User: A loop arginine with a lysine beside it stands out in the binding site of this target, a YVTN family beta-propeller repeat protein from Methylobacterium. The binder is a nanobody, numbered sequentially rather than by an antibody scheme.

Target: MTNFVGDKITLVDTATDKPTGEIAGFDKLRAISVTKDGKTIYAANSGRDAIRVVDVPEGKVVAEIPVGKDPYGAALTSDGKFVYSGNLKDNTLSVIDISTRKVVATVTGLNEPRKAIVFSPDGTKTYALNRDLSVAVVDRASNAVVSLMKP

Starting nanobody: EVQLVESGGGLVQPGGSLRLSCAASGRIDNLLAMGWYRQAPGKGRELVAGIIVADDETGYADSVKGRFTISRDNAKNTLYLQMNSLRPEDTAVYYCAFLGIPSSTPLQSESFYWGQGTLVTVSS

The predicted pose of the binder on its target:
Amino acid sequence: MTNFVGDKITLVDTATDKPTGEIAGFDKLRAISVTKDGKTIYAANSGRDAIRVVDVPEGKVVAEIPVGKDPYGAALTSDGKFVYSGNLKDNTLSVIDISTRKVVATVTGLNEPRKAIVFSPDGTKTYALNRDLSVAVVDRASNAVVSLMKP
Amino acid sequence: EVQLVESGGGLVQPGGSLRLSCAASGRIDNLLAMGWYRQAPGKGRELVAGIIVADDETGYADSVKGRFTISRDNAKNTLYLQMNSLRPEDTAVYYCAFLGIPSSTPLQSESFYWGQGTLVTVSS
Repeated sequence: MTNFVGDKITLVDTATDKPTGEIAGFDKLRAISVTKDGKTIYAANSGRDAIRVVDVPEGKVVAEIPVGKDPYGAALTSDGKFVYSGNLKDNTLSVIDISTRKVVATVTGLNEPRKAIVFSPDGTKTYALNRDLSVAVVDRASNAVVSLMKP
Repeated sequence: EVQLVESGGGLVQPGGSLRLSCAASGRIDNLLAMGWYRQAPGKGRELVAGIIVADDETGYADSVKGRFTISRDNAKNTLYLQMNSLRPEDTAVYYCAFLGIPSSTPLQSESFYWGQGTLVTVSS
């Protein structure tokens, strides 16, 4: 279990509800995703325009992955192979291959994307929420916005 | 079935305040966002204020910044809009909207839940 306040992540043992560690040094930490095994955290560090990778057993940042400006989202795909970062100031999504820890695609055509990034059940689409509450529908195969759904 | 019911509208003088409430019946899986929209006579519906469930971050239309505040209760089923320093141009029907994205189906327009609206009239 994890908790965060703008500049740090607190690691908590869910069996005891007691802190087990703390990772500091973030600048405007916005969102995190945790792998199913609980061993890796991907954290949107908007103040450094990067996704940071935390090794939970070691309790330390092990990588910093440059993305677009002011990343808010850090969503791990259901298959565990990619992280999506919503870059608010660039109006883009960065698609990160976690095996290489590199951005493999940049999706344009967002409108101030926020934290909320979810995936279709069949894994073919990414849904990214914009600040104006519209939803960008991204085709994962082409890495393109294929529709913009508004209320 | 989810239903949204707005309340708190009415007639108020310029400079006055109103607090709108939106109560949701039922539960929305994967609630993503909530917002207030308004529609003035003869105009399109516009976003007034929104809140992102994941981080409670808020956004406002420029015309209402500093005067309106969106909030929600801890139960996550009620959305509020505090409207201060009201102006005649704030006259409109106000609608709440909830966006839920079911995890088992593709996103569709019916994932946006709307209330029936509450009238706010600002007039001397």

How does the nanobody sit?

Model: Every structure and outcome here comes from computation, not from an assay. In the binder's CDR2, D55 and E57 form salt bridges with target K115 and R114, respectively. Its CDR3 covers a largely hydrophobic surface that includes target Y127, V135 and M149.

User: Binder G50, in CDR2, grazes target L133. Does G50E reduce binding?

Model: Yes, it reduces predicted binding. The mutant cannot be placed reliably, perhaps because glutamate needs room that glycine does not. The starting sequence remains the working design.

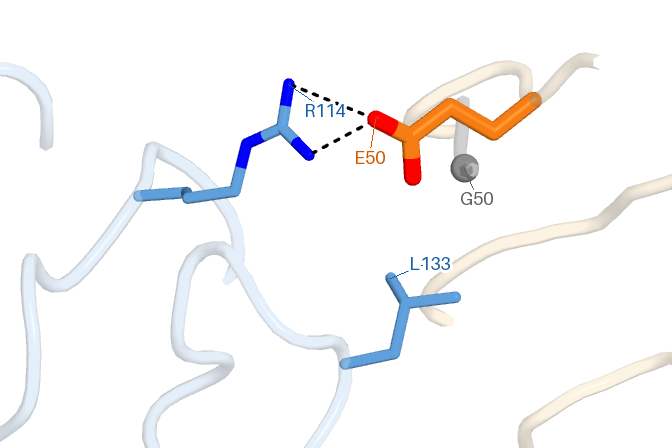
G50E near target R114 and L133, with the old side chain gray, the new one orange and target residues blue. In every panel, a dashed line is a polar contact in that particular model; a bond that most other predictions lack is treated as absent in the text.

User: In CDR3, S104 brushes target P121, while L107 lies against target Y127, V135 and M149 and hydrogen-bonds to Y127 through its backbone. Is S104D with L107M an improvement?

Model: No, it is predicted to be a large step backward. No dependable arrangement emerges, and this pair alone cannot show which substitution is responsible.

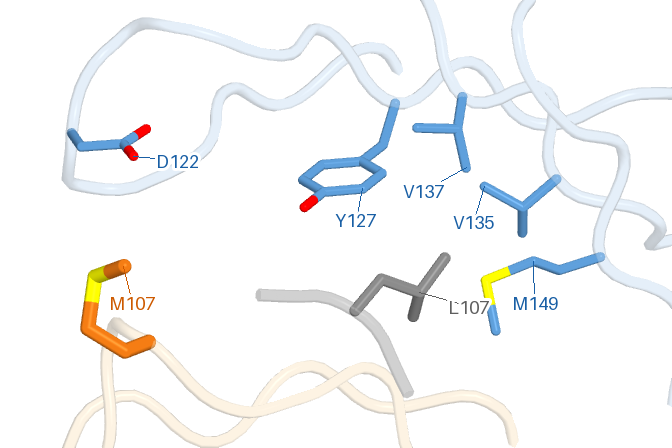
L107M, laid onto the earlier design's pose, with target D122, Y127, V135, V137 and M149.

User: What happens to binding with Q108T? This CDR3 glutamine only skims target M149.

Model: Predicted binding increases, and Q108T enters the working design. Threonine also just skims M149, but binder P106 now rests against target P121. The branched side chain may help by adjusting the loop's shape.

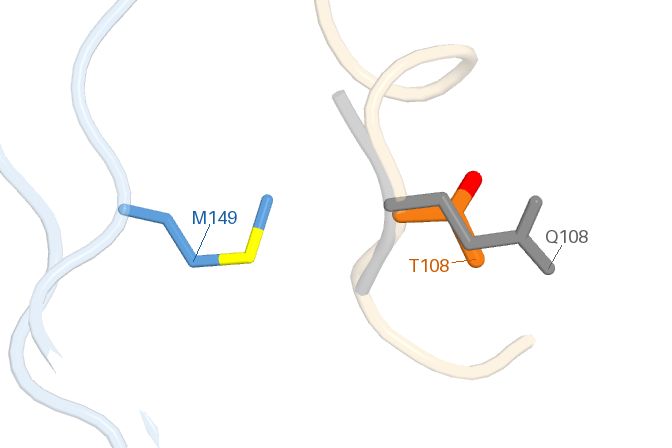
Q108T beside target M149.

User: Binder D55 leans on target K115 and pairs with its charge. Does D55T reduce binding?

Model: Yes, modelled binding falls sharply, and the nanobody's placement becomes uncertain. A negative charge probably matters beside this basic loop.

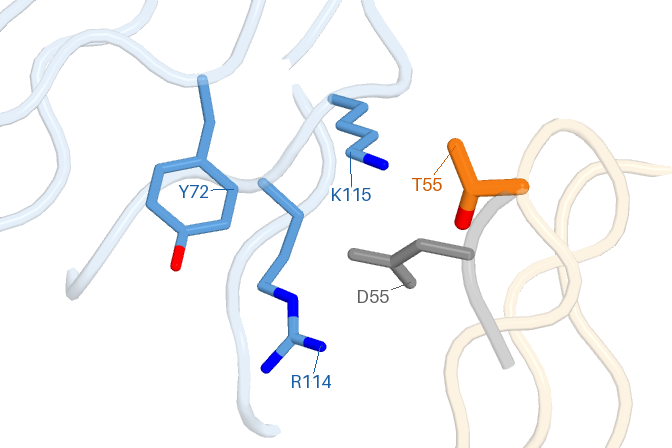
D55T with target Y72, R114 and K115.

User: In CDR3, L99 lightly contacts target L129 and V135, and I101 sits against target V118 and Y127. Does L99A with I101Y improve on the working design?

Model: No, the prediction is a major setback, with no trustworthy bound structure. Alanine may leave a gap or tyrosine may crowd the surface, but their effects cannot be separated.

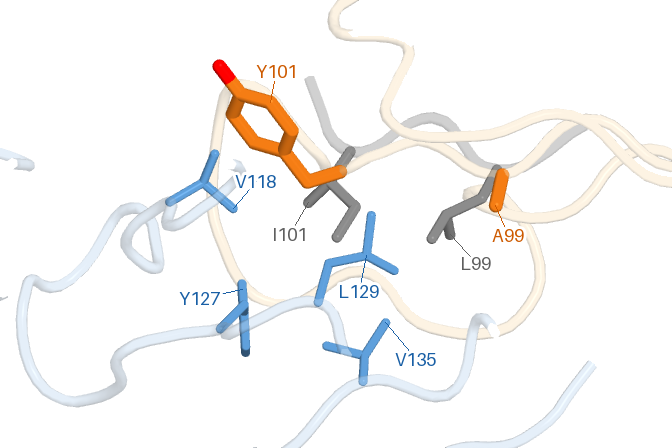
L99A and I101Y, laid onto the earlier design's pose, with target V118, Y127, L129 and V135.

User: Binder F112, also in CDR3, lies along target M149, K150 and P151. What does F112M do?

Model: Computed binding decreases greatly, and the mutant finds no convincing position. A flat ring plausibly suits this stretch better than a flexible chain.

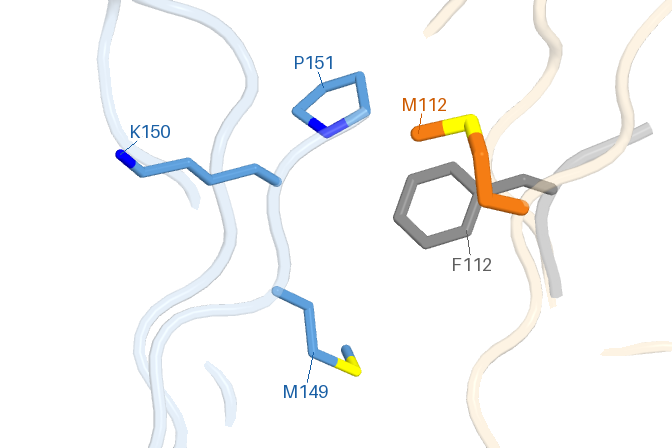
F112M with target M149, K150 and P151.

User: Back at binder D55, the salt-bridge partner of target K115, does D55E reduce binding?

Model: No, it greatly increases predicted binding and joins Q108T in the working design. E55 contacts target Y72, R114 and K115, forming a salt bridge with R114 and a hydrogen bond to the backbone of K115. Binder E57 also gains a salt bridge to target R131. Unlike threonine, glutamate keeps the charge, and its extra carbon seems to carry that charge to better partners.

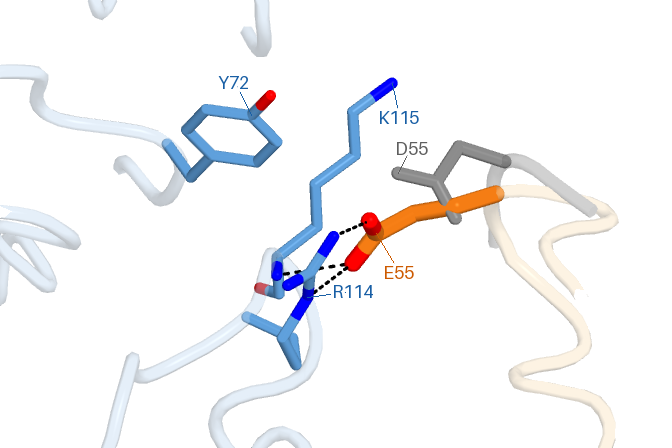
D55E with target Y72, R114 and K115.

User: Binder E57 now pairs with target R114 and R131. Is E57T an improvement?

Model: No, it is a predicted step backward. Threonine scarcely reaches R114, and losing the salt bridges is the likely cost.

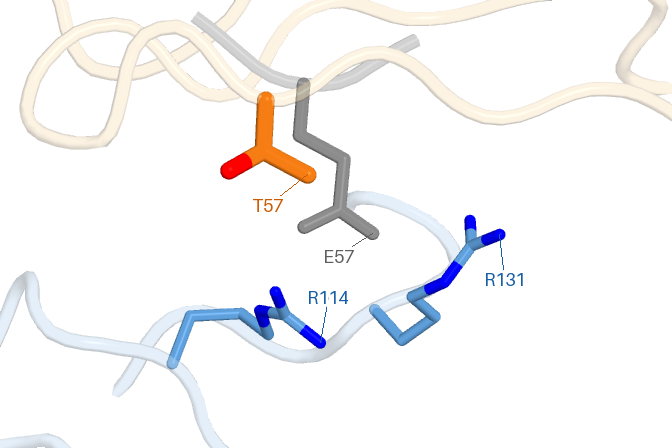
E57T with target R114 and R131.

User: In CDR2, I51 grazes target L133 and I52 rests on target R114 and R131. What happens with I51F and I52V together?

Model: Binding is expected to decrease. F51 still only grazes L133, while V52 keeps R114 but loses R131. Valine's shorter reach could be responsible, though the phenylalanine cannot be ruled out.

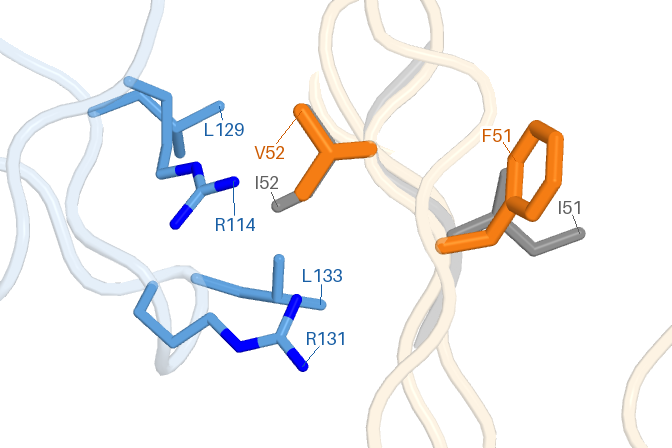
I51F and I52V with target R114, L129, R131 and L133.

User: Binder L107 nestles against target Y127, V135 and M149. Does L107M on its own reduce binding?

Model: Yes, it reduces modelled binding. Methionine keeps the same neighbors and the backbone hydrogen bond to Y127, so the contacts do not explain the loss.

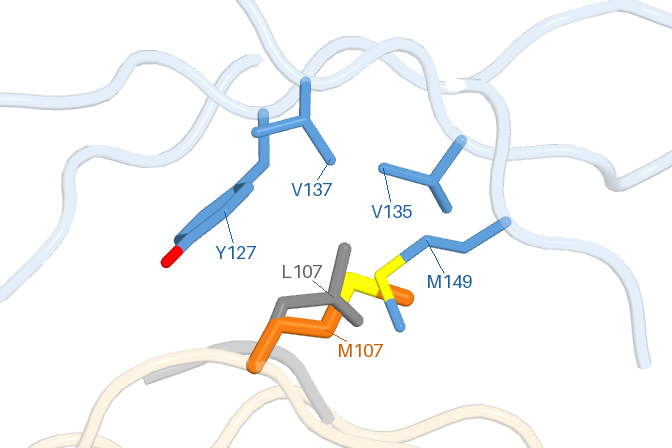
L107M with target Y127, V135, V137 and M149.

User: Is L107F an improvement, with a ring replacing the leucine that meets target Y127, V135 and M149?

Model: No, it is a step backward in the prediction. F107 makes no consistent contact with the target, and the backbone hydrogen bond disappears. Since methionine also falls short, leucine's shape seems to matter beyond its being hydrophobic.

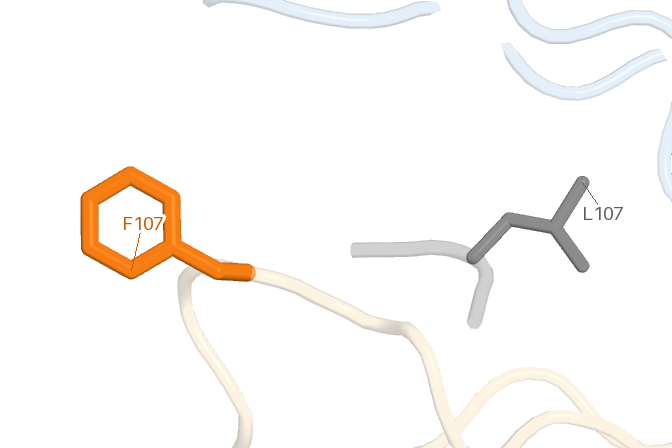
L107F, with the old binder laid onto the new pose and no target residue close enough to draw.

User: What happens with E57Q, which puts an amide in place of the binder acid that bridges target R114 and R131?

Model: Predicted binding decreases steeply. Glutamine holds no lasting contact with the target despite being close to glutamate in size, which points to charge as the requirement. That fits threonine too, although the contacts do not clearly explain why glutamine fares worse.

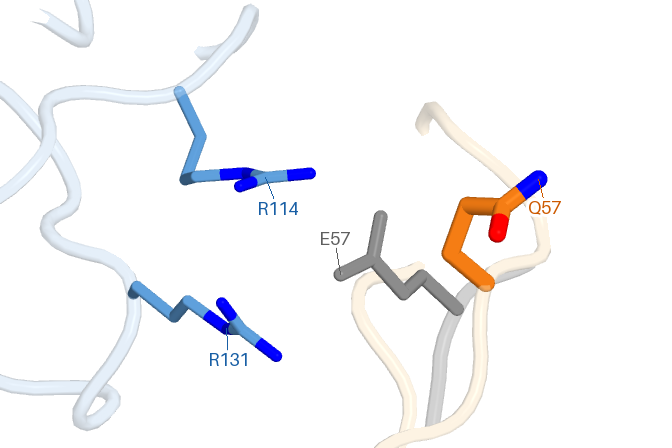
E57Q with target R114 and R131.

User: Binder I52 contacts target R114 and R131, and binder F112 contacts target M149, K150 and P151. Does I52Y with F112Y reduce binding?

Model: No, computed binding rises greatly, and both substitutions enter the working design. Y52 keeps its neighbors, adds target L133 and hydrogen-bonds to the backbone of R131. Y112 retains the ring's contacts and hydrogen-bonds to the backbone of target L133 and M149. The tyrosines plausibly combine broad contact with hydroxyls that anchor to the main chain, but neither can take the credit alone.

Elsewhere, binder A54 meets target K115, and binder E57 trades its salt bridge with target R131 for one with R30. Binder K65 comes near the like-charged R131, a possible repulsion.

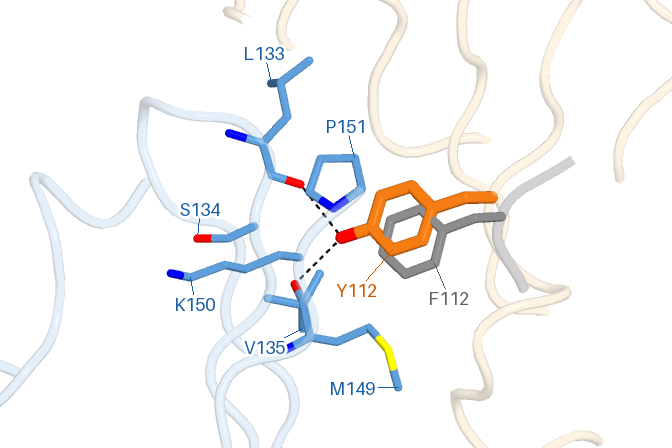
F112Y with target L133, S134, V135, M149, K150 and P151.

User: Binder Y52 now touches target R114, R131 and L133 and bonds to the R131 backbone. Is Y52T an improvement?

Model: No, it is a large predicted step backward. Threonine contacts target R114 and L129 but gives up R131, L133 and the hydrogen bond. Binder L32 also loses target V118, binder E57 loses target R30, and binder K65 no longer sits near R131. Tyrosine's reach appears to support the surrounding interface.

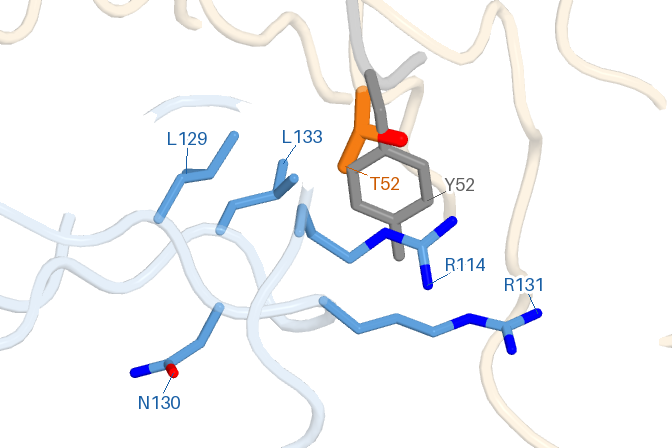
Y52T with target R114, L129, N130, R131 and L133.

User: Binder G35, in CDR1, just reaches target L133, and binder P106 rests on target P121. What happens with G35D and P106V?

Model: Modelled binding decreases greatly. D35 remains in marginal contact with L133, while V106 leaves P121 and only brushes target S120 and Y127. Binder A33 loses target L129 and L133, and binder L47 loses target D132. A charge beside a hydrophobic surface could be at fault, as could the loss of proline's rigidity.

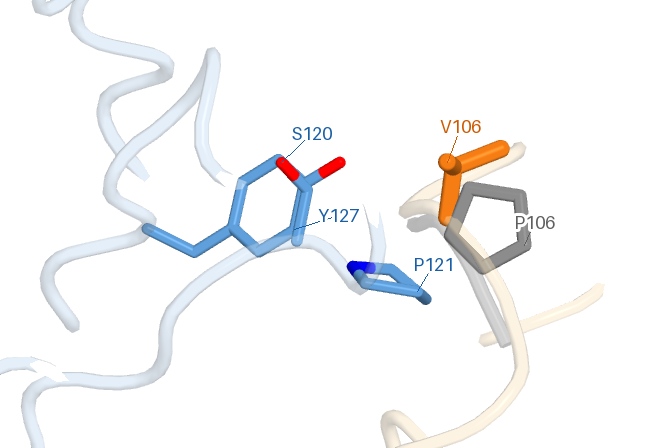
P106V with target S120, P121 and Y127.

User: Which design is best overall?

Model: It is the one carrying I52Y, D55E, Q108T and F112Y. It is predicted to bind far better than the start, with a confidently modelled interface.

Final nanobody: EVQLVESGGGLVQPGGSLRLSCAASGRIDNLLAMGWYRQAPGKGRELVAGIYVAEDETGYADSVKGRFTISRDNAKNTLYLQMNSLRPEDTAVYYCAFLGIPSSTPLTSESYYWGQGTLVTVSS

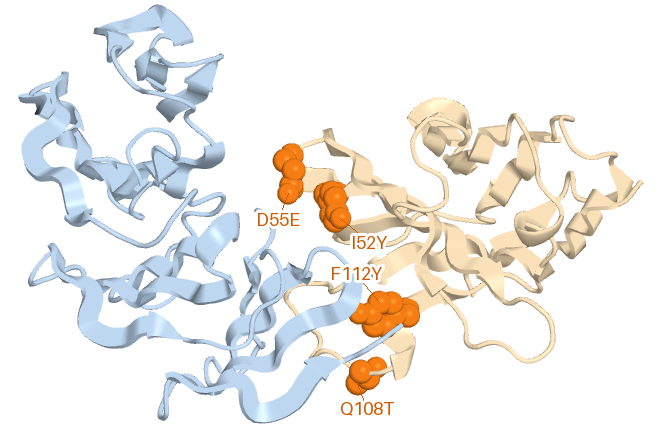
The whole final complex, with the target pale blue, the binder pale orange and the side chains that differ from the start as orange spheres.

User: What does this target want from a binder?

Model: The predictions favor glutamates at binder positions 55 and 57, facing the basic patch of target R30, R114 and K115. Charge appears important at both, and length as well at 55. They favor tyrosines at binder 52 and 112, adopted as a pair, whose rings cover the surface and whose hydroxyls can reach the target's backbone.

On the hydrophobic surface around target Y127, V135 and M149, they favor leucine at binder 107, with threonine beside it at 108. Binder L99, I101 and P106 stay, though each is changed only alongside another substitution. Framework Y37, L47 and W114 also contact the target but are untested.

The predictions disfavor neutralizing either acid, shrinking binder position 52, removing the ring at 112, and replacing L107 with methionine or phenylalanine. They also argue against an acid in place of binder G50 and, less certainly, G35, both near target L133.